A site made of two helices and a glycine-rich hairpin poses a mixed chemical problem: an antibody has to deal with polar backbone groups, small hydroxyl side chains and hydrophobic patches all close together. Here the site belongs to MerD, an HTH-type transcriptional regulator from Acinetobacter calcoaceticus. All structures and outcomes below are computed, not measured.

Target: MSAYTVSRLALDAGVSVHIVRDYLLRGLLRPVACTTGGYGLFDDTALQRLRFVRAAFEAGIGLDALARLCRALDAADGDGASAQLAVLRQLVERRREALASLEMQLAAMPTEPAQHAESLP

Starting Fv: VH: EVQLVQSGAEVKKPGASVKVSCKASGYTFTDLWIHWVRQAPGQGLEWIGGIDPKTGETKYRQKFQGRVTMTADTSTSTVYMELSSLRSEDTAVYYCARIVGPDVVVDDSDPRHVWGQGTLVTVSS VL: DVQVTQSPSSLSASVGDRVTITCRSSQSLLFDDEIYPLSWYLHKPGKAPQLLIYEASNRASGVPDRFSGSGSGTDFTLTISSLQPEDFATYYCMQNVKAPLTFGQGTKVEIK

Predicted complex (target, then binder):
Amino acid sequence: MSAYTVSRLALDAGVSVHIVRDYLLRGLLRPVACTTGGYGLFDDTALQRLRFVRAAFEAGIGLDALARLCRALDAADGDGASAQLAVLRQLVERRREALASLEMQLAAMPTEPAQHAESLP
Amino acid sequence: EVQLVQSGAEVKKPGASVKVSCKASGYTFTDLWIHWVRQAPGQGLEWIGGIDPKTGETKYRQKFQGRVTMTADTSTSTVYMELSSLRSEDTAVYYCARIVGPDVVVDDSDPRHVWGQGTLVTVSS
Amino acid sequence: DVQVTQSPSSLSASVGDRVTITCRSSQSLLFDDEIYPLSWYLHKPGKAPQLLIYEASNRASGVPDRFSGSGSGTDFTLTISSLQPEDFATYYCMQNVKAPLTFGQGTKVEIK
Repeated sequence: MSAYTVSRLALDAGVSVHIVRDYLLRGLLRPVACTTGGYGLFDDTALQRLRFVRAAFEAGIGLDALARLCRALDAADGDGASAQLAVLRQLVERRREALASLEMQLAAMPTEPAQHAESLP
Repeated sequence: EVQLVQSGAEVKKPGASVKVSCKASGYTFTDLWIHWVRQAPGQGLEWIGGIDPKTGETKYRQKFQGRVTMTADTSTSTVYMELSSLRSEDTAVYYCARIVGPDVVVDDSDPRHVWGQGTLVTVSS
Repeated sequence: DVQVTQSPSSLSASVGDRVTITCRSSQSLLFDDEIYPLSWYLHKPGKAPQLLIYEASNRASGVPDRFSGSGSGTDFTLTISSLQPEDFATYYCMQNVKAPLTFGQGTKVEIK
């Protein structure tokens, strides 16, 4: 079974150590064990969670919503986790709708900046 | 509040054993190692060993290997250190301690390194 | 095992003086590519050791600004910028990179 330090976890997930430490503070990650010196050790499940949270964040999902899901999962609260997943699915759908709207606006945007910019409200 | 509270002073004869307790409160007992450190009169601080309460894993300084046993009772959040075959040079104040690195999240009021109040063990004939 | 050695063994200073204590380890204390698990404690008779500095340079909660730590690799320093009457004590460095955890032999600071 693999054991990762914070630096190794960050390297394997392709993120900075600062991101990993921020996620620890927010309750998005938890160590599975500690060294005798008091430093956290992480397993493959932590790596998979880090990748999931990172992908969701990059898709525009807020860290607060992700933290609520992670806390429910860590507490083995199945009803709480199901509720948070439903919230996240709604957020993802709203993001998809917003991006589709933005895409339409970009496609309609003029390429002659000076004249067109003056006519806009 | 995070606290480590130790059992009271002990007086022992050479060759006896002593068992010191350390009760933890204010944090999740199984998350972190508990260490034992002693200070003999006129001497510095000396690490004896530590225990991971989650697994029962122990590590001991070589000079104590074979004479020291550390155990943890998760139902009472208490760690014990037993030192056998006592000698006069084992006279010391014994401390338990919890040490936390920055990648373990603690409350703002948590001082990170918490020490018990100390237990004087006196070994005399 | 990682040994840590303090200097000086003792010193006398006046209130207001700048005091510097050094700690040298037998090998680099670099942990996880970025951290130096080197702590400084203040210890007075009859009391438990009090954490001043952790990770070489981080001041513990409630510790006055006059205490600072620095260093990397094998060489570390505790500085008291303006010594106060309550600062007379014995100071210890400790490494928690790996077991066995080890302490310096201590530095006794006496106020004149």

Numbering is sequential along each chain. Antibody residues are marked heavy or light, and the rest are MerD's. Each mutant is compared with the template, the best design so far.

Light D32Y leaves predicted affinity about the same. In CDR-L1, the aspartate hydrogen-bonds to Thr5 and the backbone of Val6 and Ser7. Tyrosine instead lies against those residues and bonds to Arg21, apparently an even trade. The template keeps aspartate.

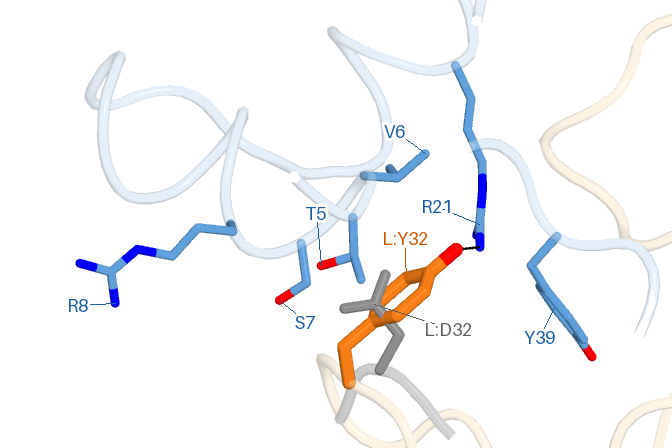
Light D32Y near Thr5, Val6, Ser7 and Arg21, with the old side chain gray, the new one orange and target residues blue. The close-ups each come from a single predicted structure, whose polar contacts are dashed; the text follows the consensus of the predictions, so the two can differ.

Heavy G101Q+V105M falls far behind in the prediction. In the template's CDR-H3, the glycine pairs backbone to backbone with Gly38, and the valine rests on Leu24 and Leu25. The mutant cannot be placed reliably. Crowding is plausible, but neither mutation can be singled out.

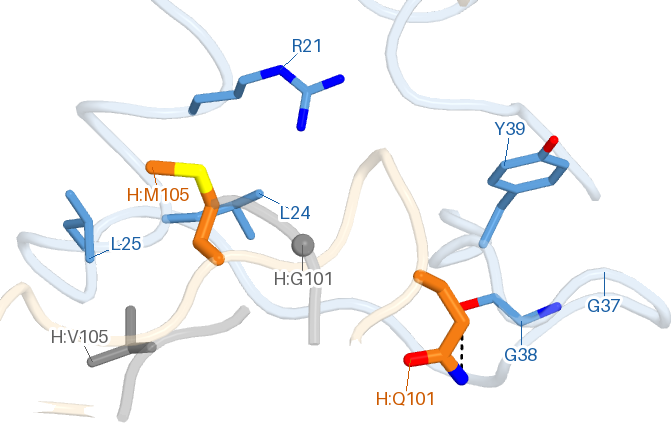
Heavy G101Q+V105M near Leu24, Leu25 and Gly38, with the old binder superimposed on the new pose.

Heavy D52Y+D103N+V104I outperforms the template in silico and replaces it. In CDR-H2, heavy Tyr52 touches Cys34 and bonds to its backbone, where aspartate had no lasting contact. Heavy Asn103 stays on Val6 but loses the bond to Gly40, while heavy Ile104 settles against Tyr39 and Gly40. Fuller coverage of the hairpin may explain the gain, which belongs to the set as a whole.

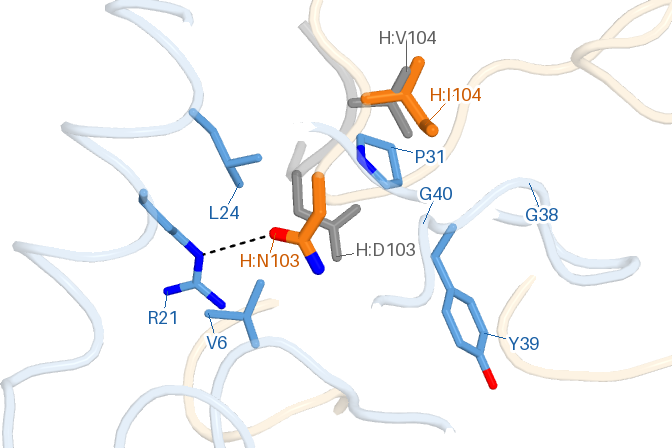
Heavy D103N+V104I beside Val6, Tyr39 and Gly40.

With heavy Y52M, predicted affinity is lower. Methionine only grazes Cys34 and has no hydroxyl to bond to its backbone. Nearby heavy Lys54 also loses its bond to Val32, so the loop may sit less well.

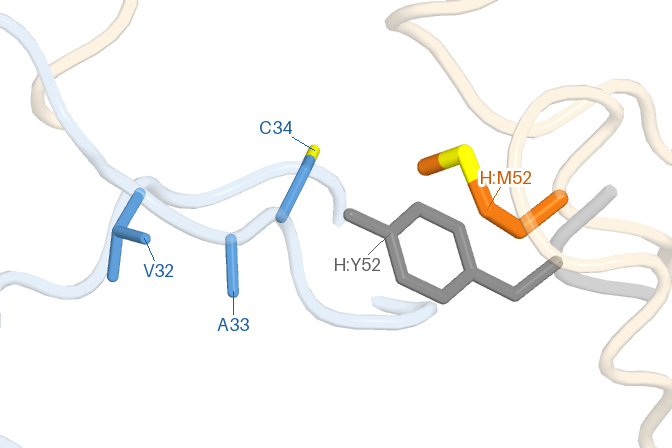
Heavy Y52M beside Val32, Ala33 and Cys34.

Heavy W33I+I104D+S109V underperforms badly in silico, and no dependable pose emerges. It removes the CDR-H1 tryptophan spanning Cys34 to Thr36 and puts a charge where isoleucine meets Tyr39 and Gly40. Either could be costly. Heavy Ser109 has no regular contact to lose.

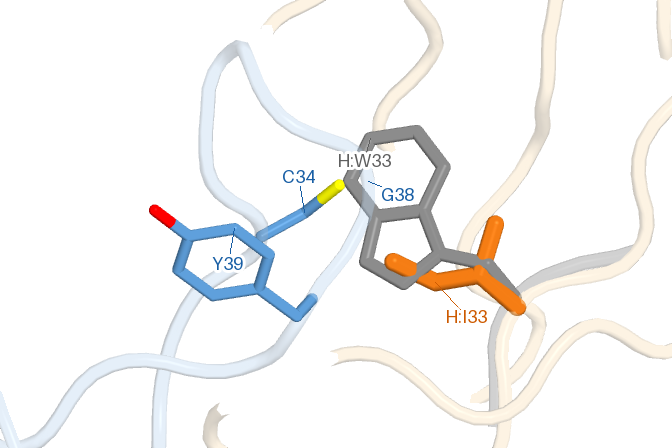
Heavy W33I near Cys34, Gly38 and Tyr39, with the old binder superimposed on the new pose.

Light I35V comes out level in the prediction and is not kept here. The shorter side chain largely withdraws from Arg21, while light Glu34 moves against Arg21 and Val17, perhaps compensating.

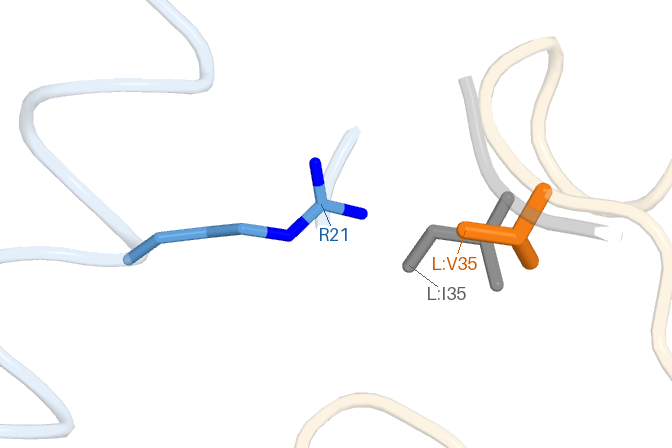
Light I35V beside Arg21.

Heavy P102G comes out ahead in the prediction and becomes the template. Proline lies on Tyr39 and makes a backbone bond with Gly40, whereas glycine merely brushes Tyr39. However, heavy Asn103 now takes up both partners, and light Ile35 shifts from Arg21 to Tyr39. A more flexible backbone probably lets the neighbouring asparagine fit better.

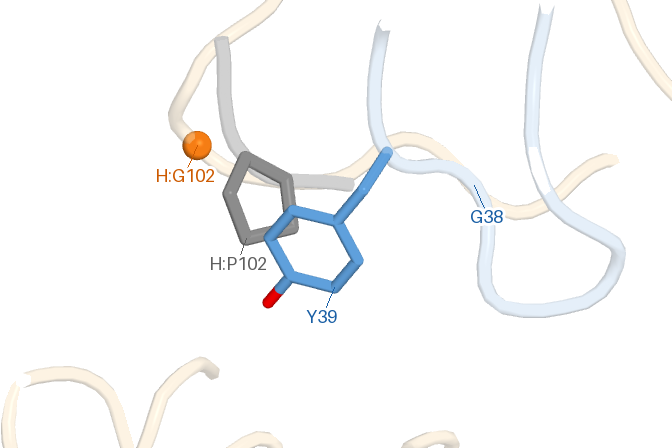
Heavy P102G beside Gly38 and Tyr39.

Predicted affinity is far lower for the double reversion heavy Y52D+G102P. Proline regains its old contacts, but heavy Asn103 leaves Tyr39. Aspartate hardly reaches Cys34, and heavy Trp33 loosens its hold on Cys34 and Thr35. The drop exceeds the earlier gain from glycine, suggesting that aspartate also costs something.

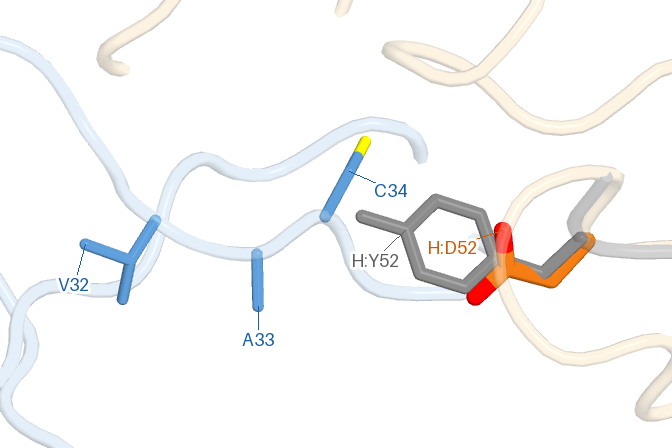
Heavy Y52D beside Val32, Ala33 and Cys34.

Heavy W33H + light D32L+I35F underperforms in silico. Histidine still covers Cys34 to Thr36 but drops the bond to the Cys34 backbone. Leucine cannot make aspartate's hydrogen bonds around Thr5, while phenylalanine keeps the Tyr39 contact. Lost polar contacts are a likely cause, though their shares are unknown.

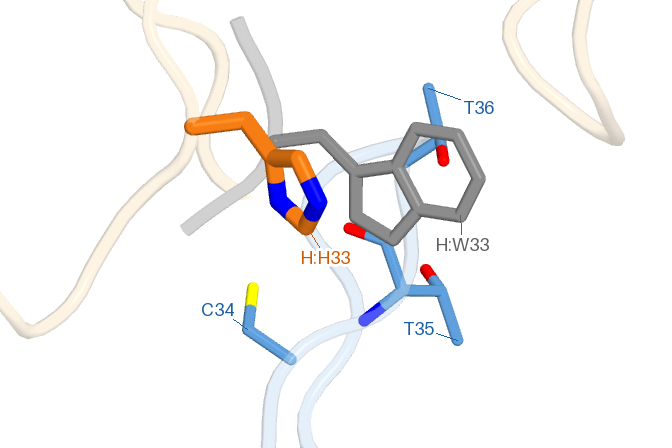
Heavy W33H beside Cys34, Thr35 and Thr36.

Light F31Y+I35V gives slightly higher predicted affinity, and both mutations are carried forward. Both positions touch Tyr39 before and after. Ser7 gains a bond to the light Asp32 backbone and loses one to light Asp33, so the contacts offer no clear explanation.

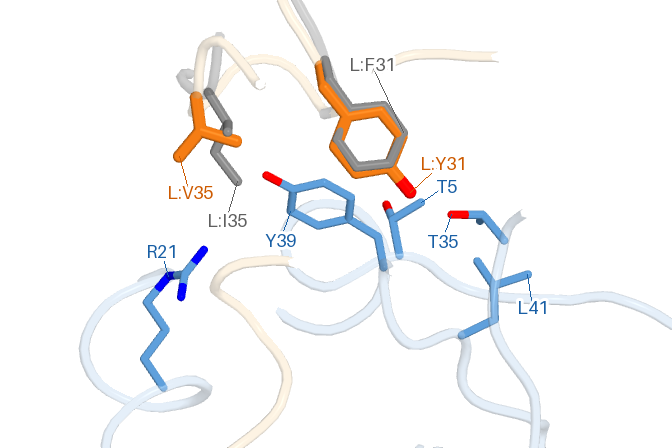
Light F31Y+I35V near Thr5, Arg21 and Tyr39.

Heavy V100H comes out behind in the prediction. Neither side chain does more than skim Gly38, but heavy Val105 leaves Leu24 and Leu25, and heavy Trp33 loses its bond to Thr35. The bulkier ring may act indirectly by displacing CDR-H3.

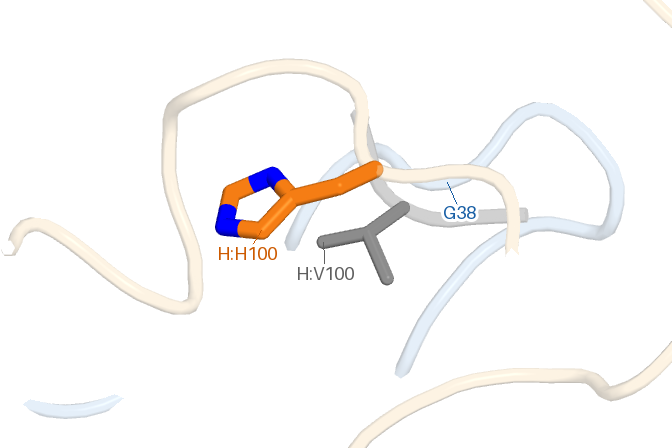
Heavy V100H beside Gly38.

Light Y31F+P37A ties with the template in silico and is set aside. Both new residues still touch Tyr39, which suggests that this contact needs neither the hydroxyl nor the proline ring.

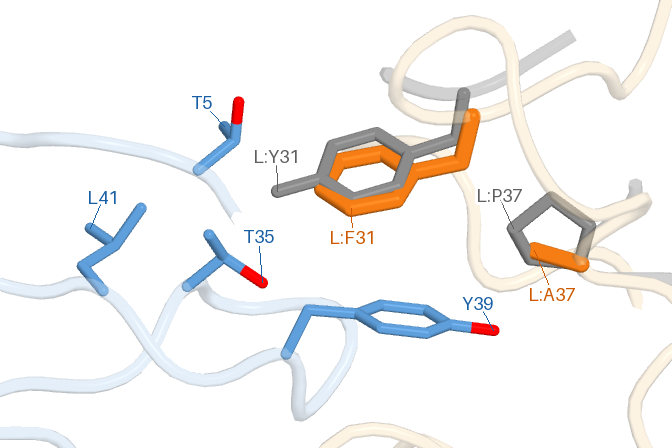
Light Y31F+P37A near Thr5, Tyr39 and Leu41.

For heavy W33N + light D32Q+L101S, predicted affinity is much lower. Asparagine bonds to the backbone of Thr35 and Thr36 but lacks tryptophan's broad packing. Glutamine touches Thr5 without aspartate's hydrogen bonds, and serine gives up a marginal Thr36 contact. CDR-H2 loses contacts too, so the hold on the hairpin probably weakens broadly.

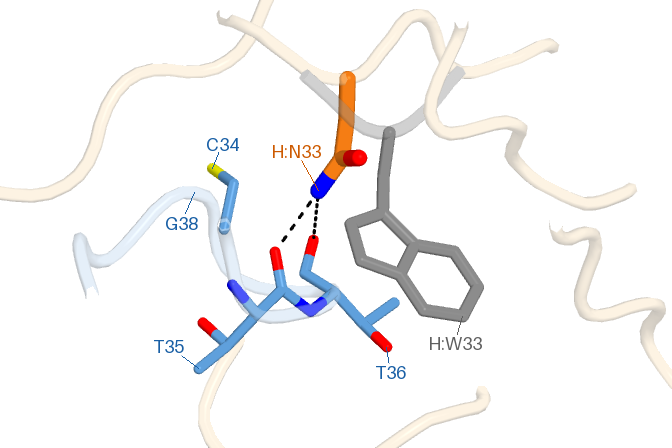
Heavy W33N beside Cys34, Thr35 and Thr36.

Light Y31F alone makes no real difference to the prediction, and tyrosine stays. Either ring sits on Tyr39, so the earlier slight gain cannot be assigned to the hydroxyl.

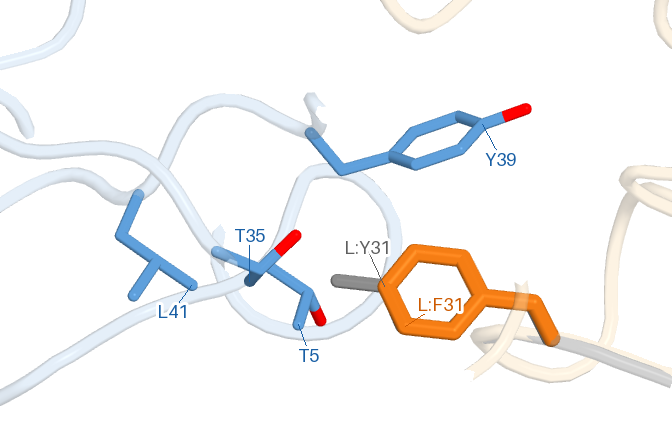
Light Y31F near Thr5, Tyr39 and Leu41.

Heavy K54M+V105K + light P37Y trails the template in silico. Methionine loses the bond to the Val32 backbone, and the new lysine slides off Leu24 toward Arg26 and Gly27, keeping Leu25. Light Tyr37 touches Tyr39, but light Tyr31 no longer does. A charge may suit the leucine patch poorly, although this mutant does not isolate it.

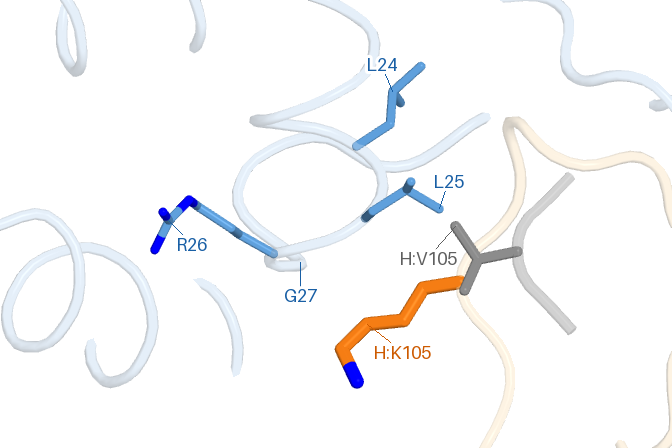
Heavy V105K beside Leu24, Leu25, Arg26 and Gly27.

Heavy N103L + light D33H+N96H has lower predicted affinity. Leucine keeps Val6 and reaches Arg21, but leaves Tyr39 and has no amide for the Gly40 backbone, a plausible source of the loss. Light position 33 remains peripheral to Ser7, and light His96 in CDR-L3 preserves the bond to Gly37.

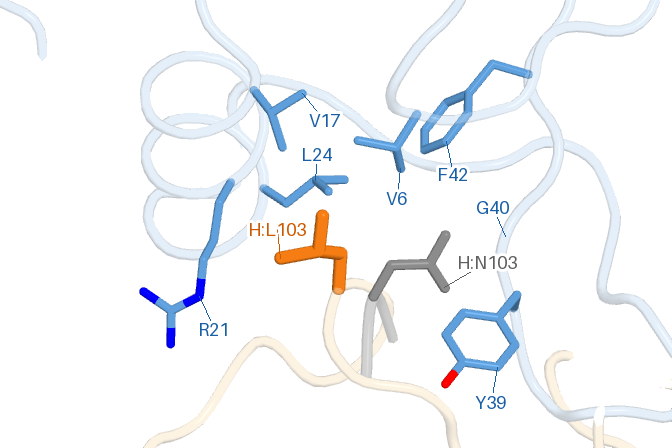
Heavy N103L near Val6, Arg21, Tyr39 and Gly40.

Heavy Y52V+K59T finishes about even in the prediction and is not adopted. Valine gives up tyrosine's contacts with Ala33 and Cys34, and threonine scarcely reaches Thr36, where lysine rested. The contacts do not explain this tolerance, but the tyrosine is evidently replaceable in this combination.

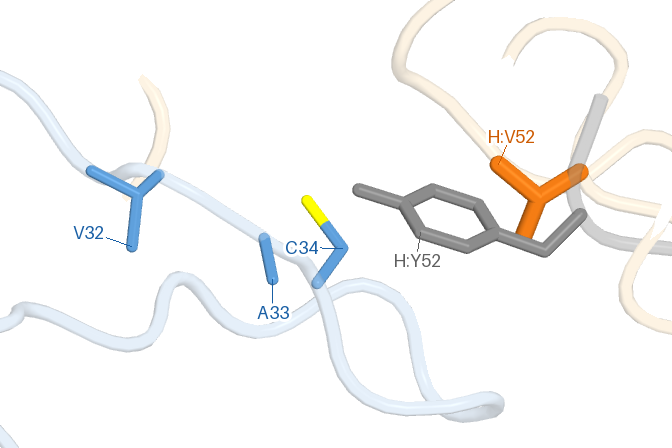
Heavy Y52V beside Val32, Ala33 and Cys34.

The best design overall carries heavy D52Y+P102G+D103N+V104I and light F31Y+I35V. It far outperforms the starting Fv in silico, and its interface is modelled with confidence.

Final Fv: VH: EVQLVQSGAEVKKPGASVKVSCKASGYTFTDLWIHWVRQAPGQGLEWIGGIYPKTGETKYRQKFQGRVTMTADTSTSTVYMELSSLRSEDTAVYYCARIVGGNIVVDDSDPRHVWGQGTLVTVSS VL: DVQVTQSPSSLSASVGDRVTITCRSSQSLLYDDEVYPLSWYLHKPGKAPQLLIYEASNRASGVPDRFSGSGSGTDFTLTISSLQPEDFATYYCMQNVKAPLTFGQGTKVEIK

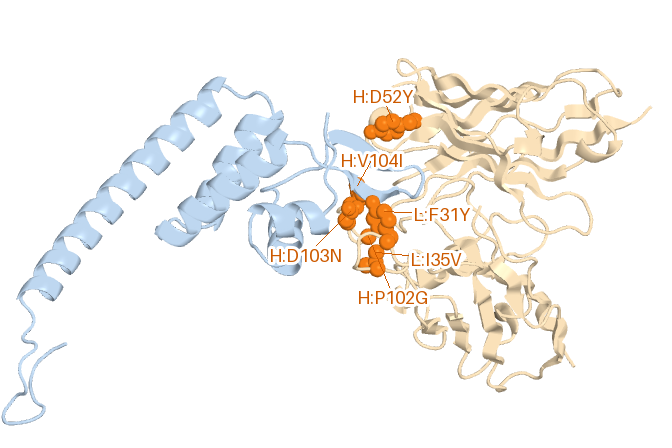
The whole final complex, with MerD pale blue, the Fv pale orange and side chains that differ from the start as orange spheres.

The predictions favor a binder that hydrogen-bonds to the hairpin backbone while packing closely around it. Heavy Trp33 does both along Cys34 to Thr36, supported by bonds from heavy His35 and light Asn96. In CDR-H3, the favored pattern is glycine at heavy 101 and 102, an amide at 103 for Gly40, and branched hydrophobic side chains at 104 and 105, the latter on Leu24 and Leu25. Of these, only heavy Gly102 is tested alone.

At heavy 52, tyrosine is predicted to beat methionine and probably aspartate, though valine is tolerated alongside heavy Thr59. CDR-L1 is more forgiving: light 31 accepts phenylalanine or tyrosine, 32 aspartate or tyrosine, 35 isoleucine or valine, and 37 proline or alanine.

The predictions argue against proline at heavy 102 and histidine at heavy 100. On the weaker evidence of combined mutations, they also discourage shrinking heavy Trp33, enlarging heavy Gly101, making heavy 103 nonpolar, or putting a charge at heavy 104 or 105.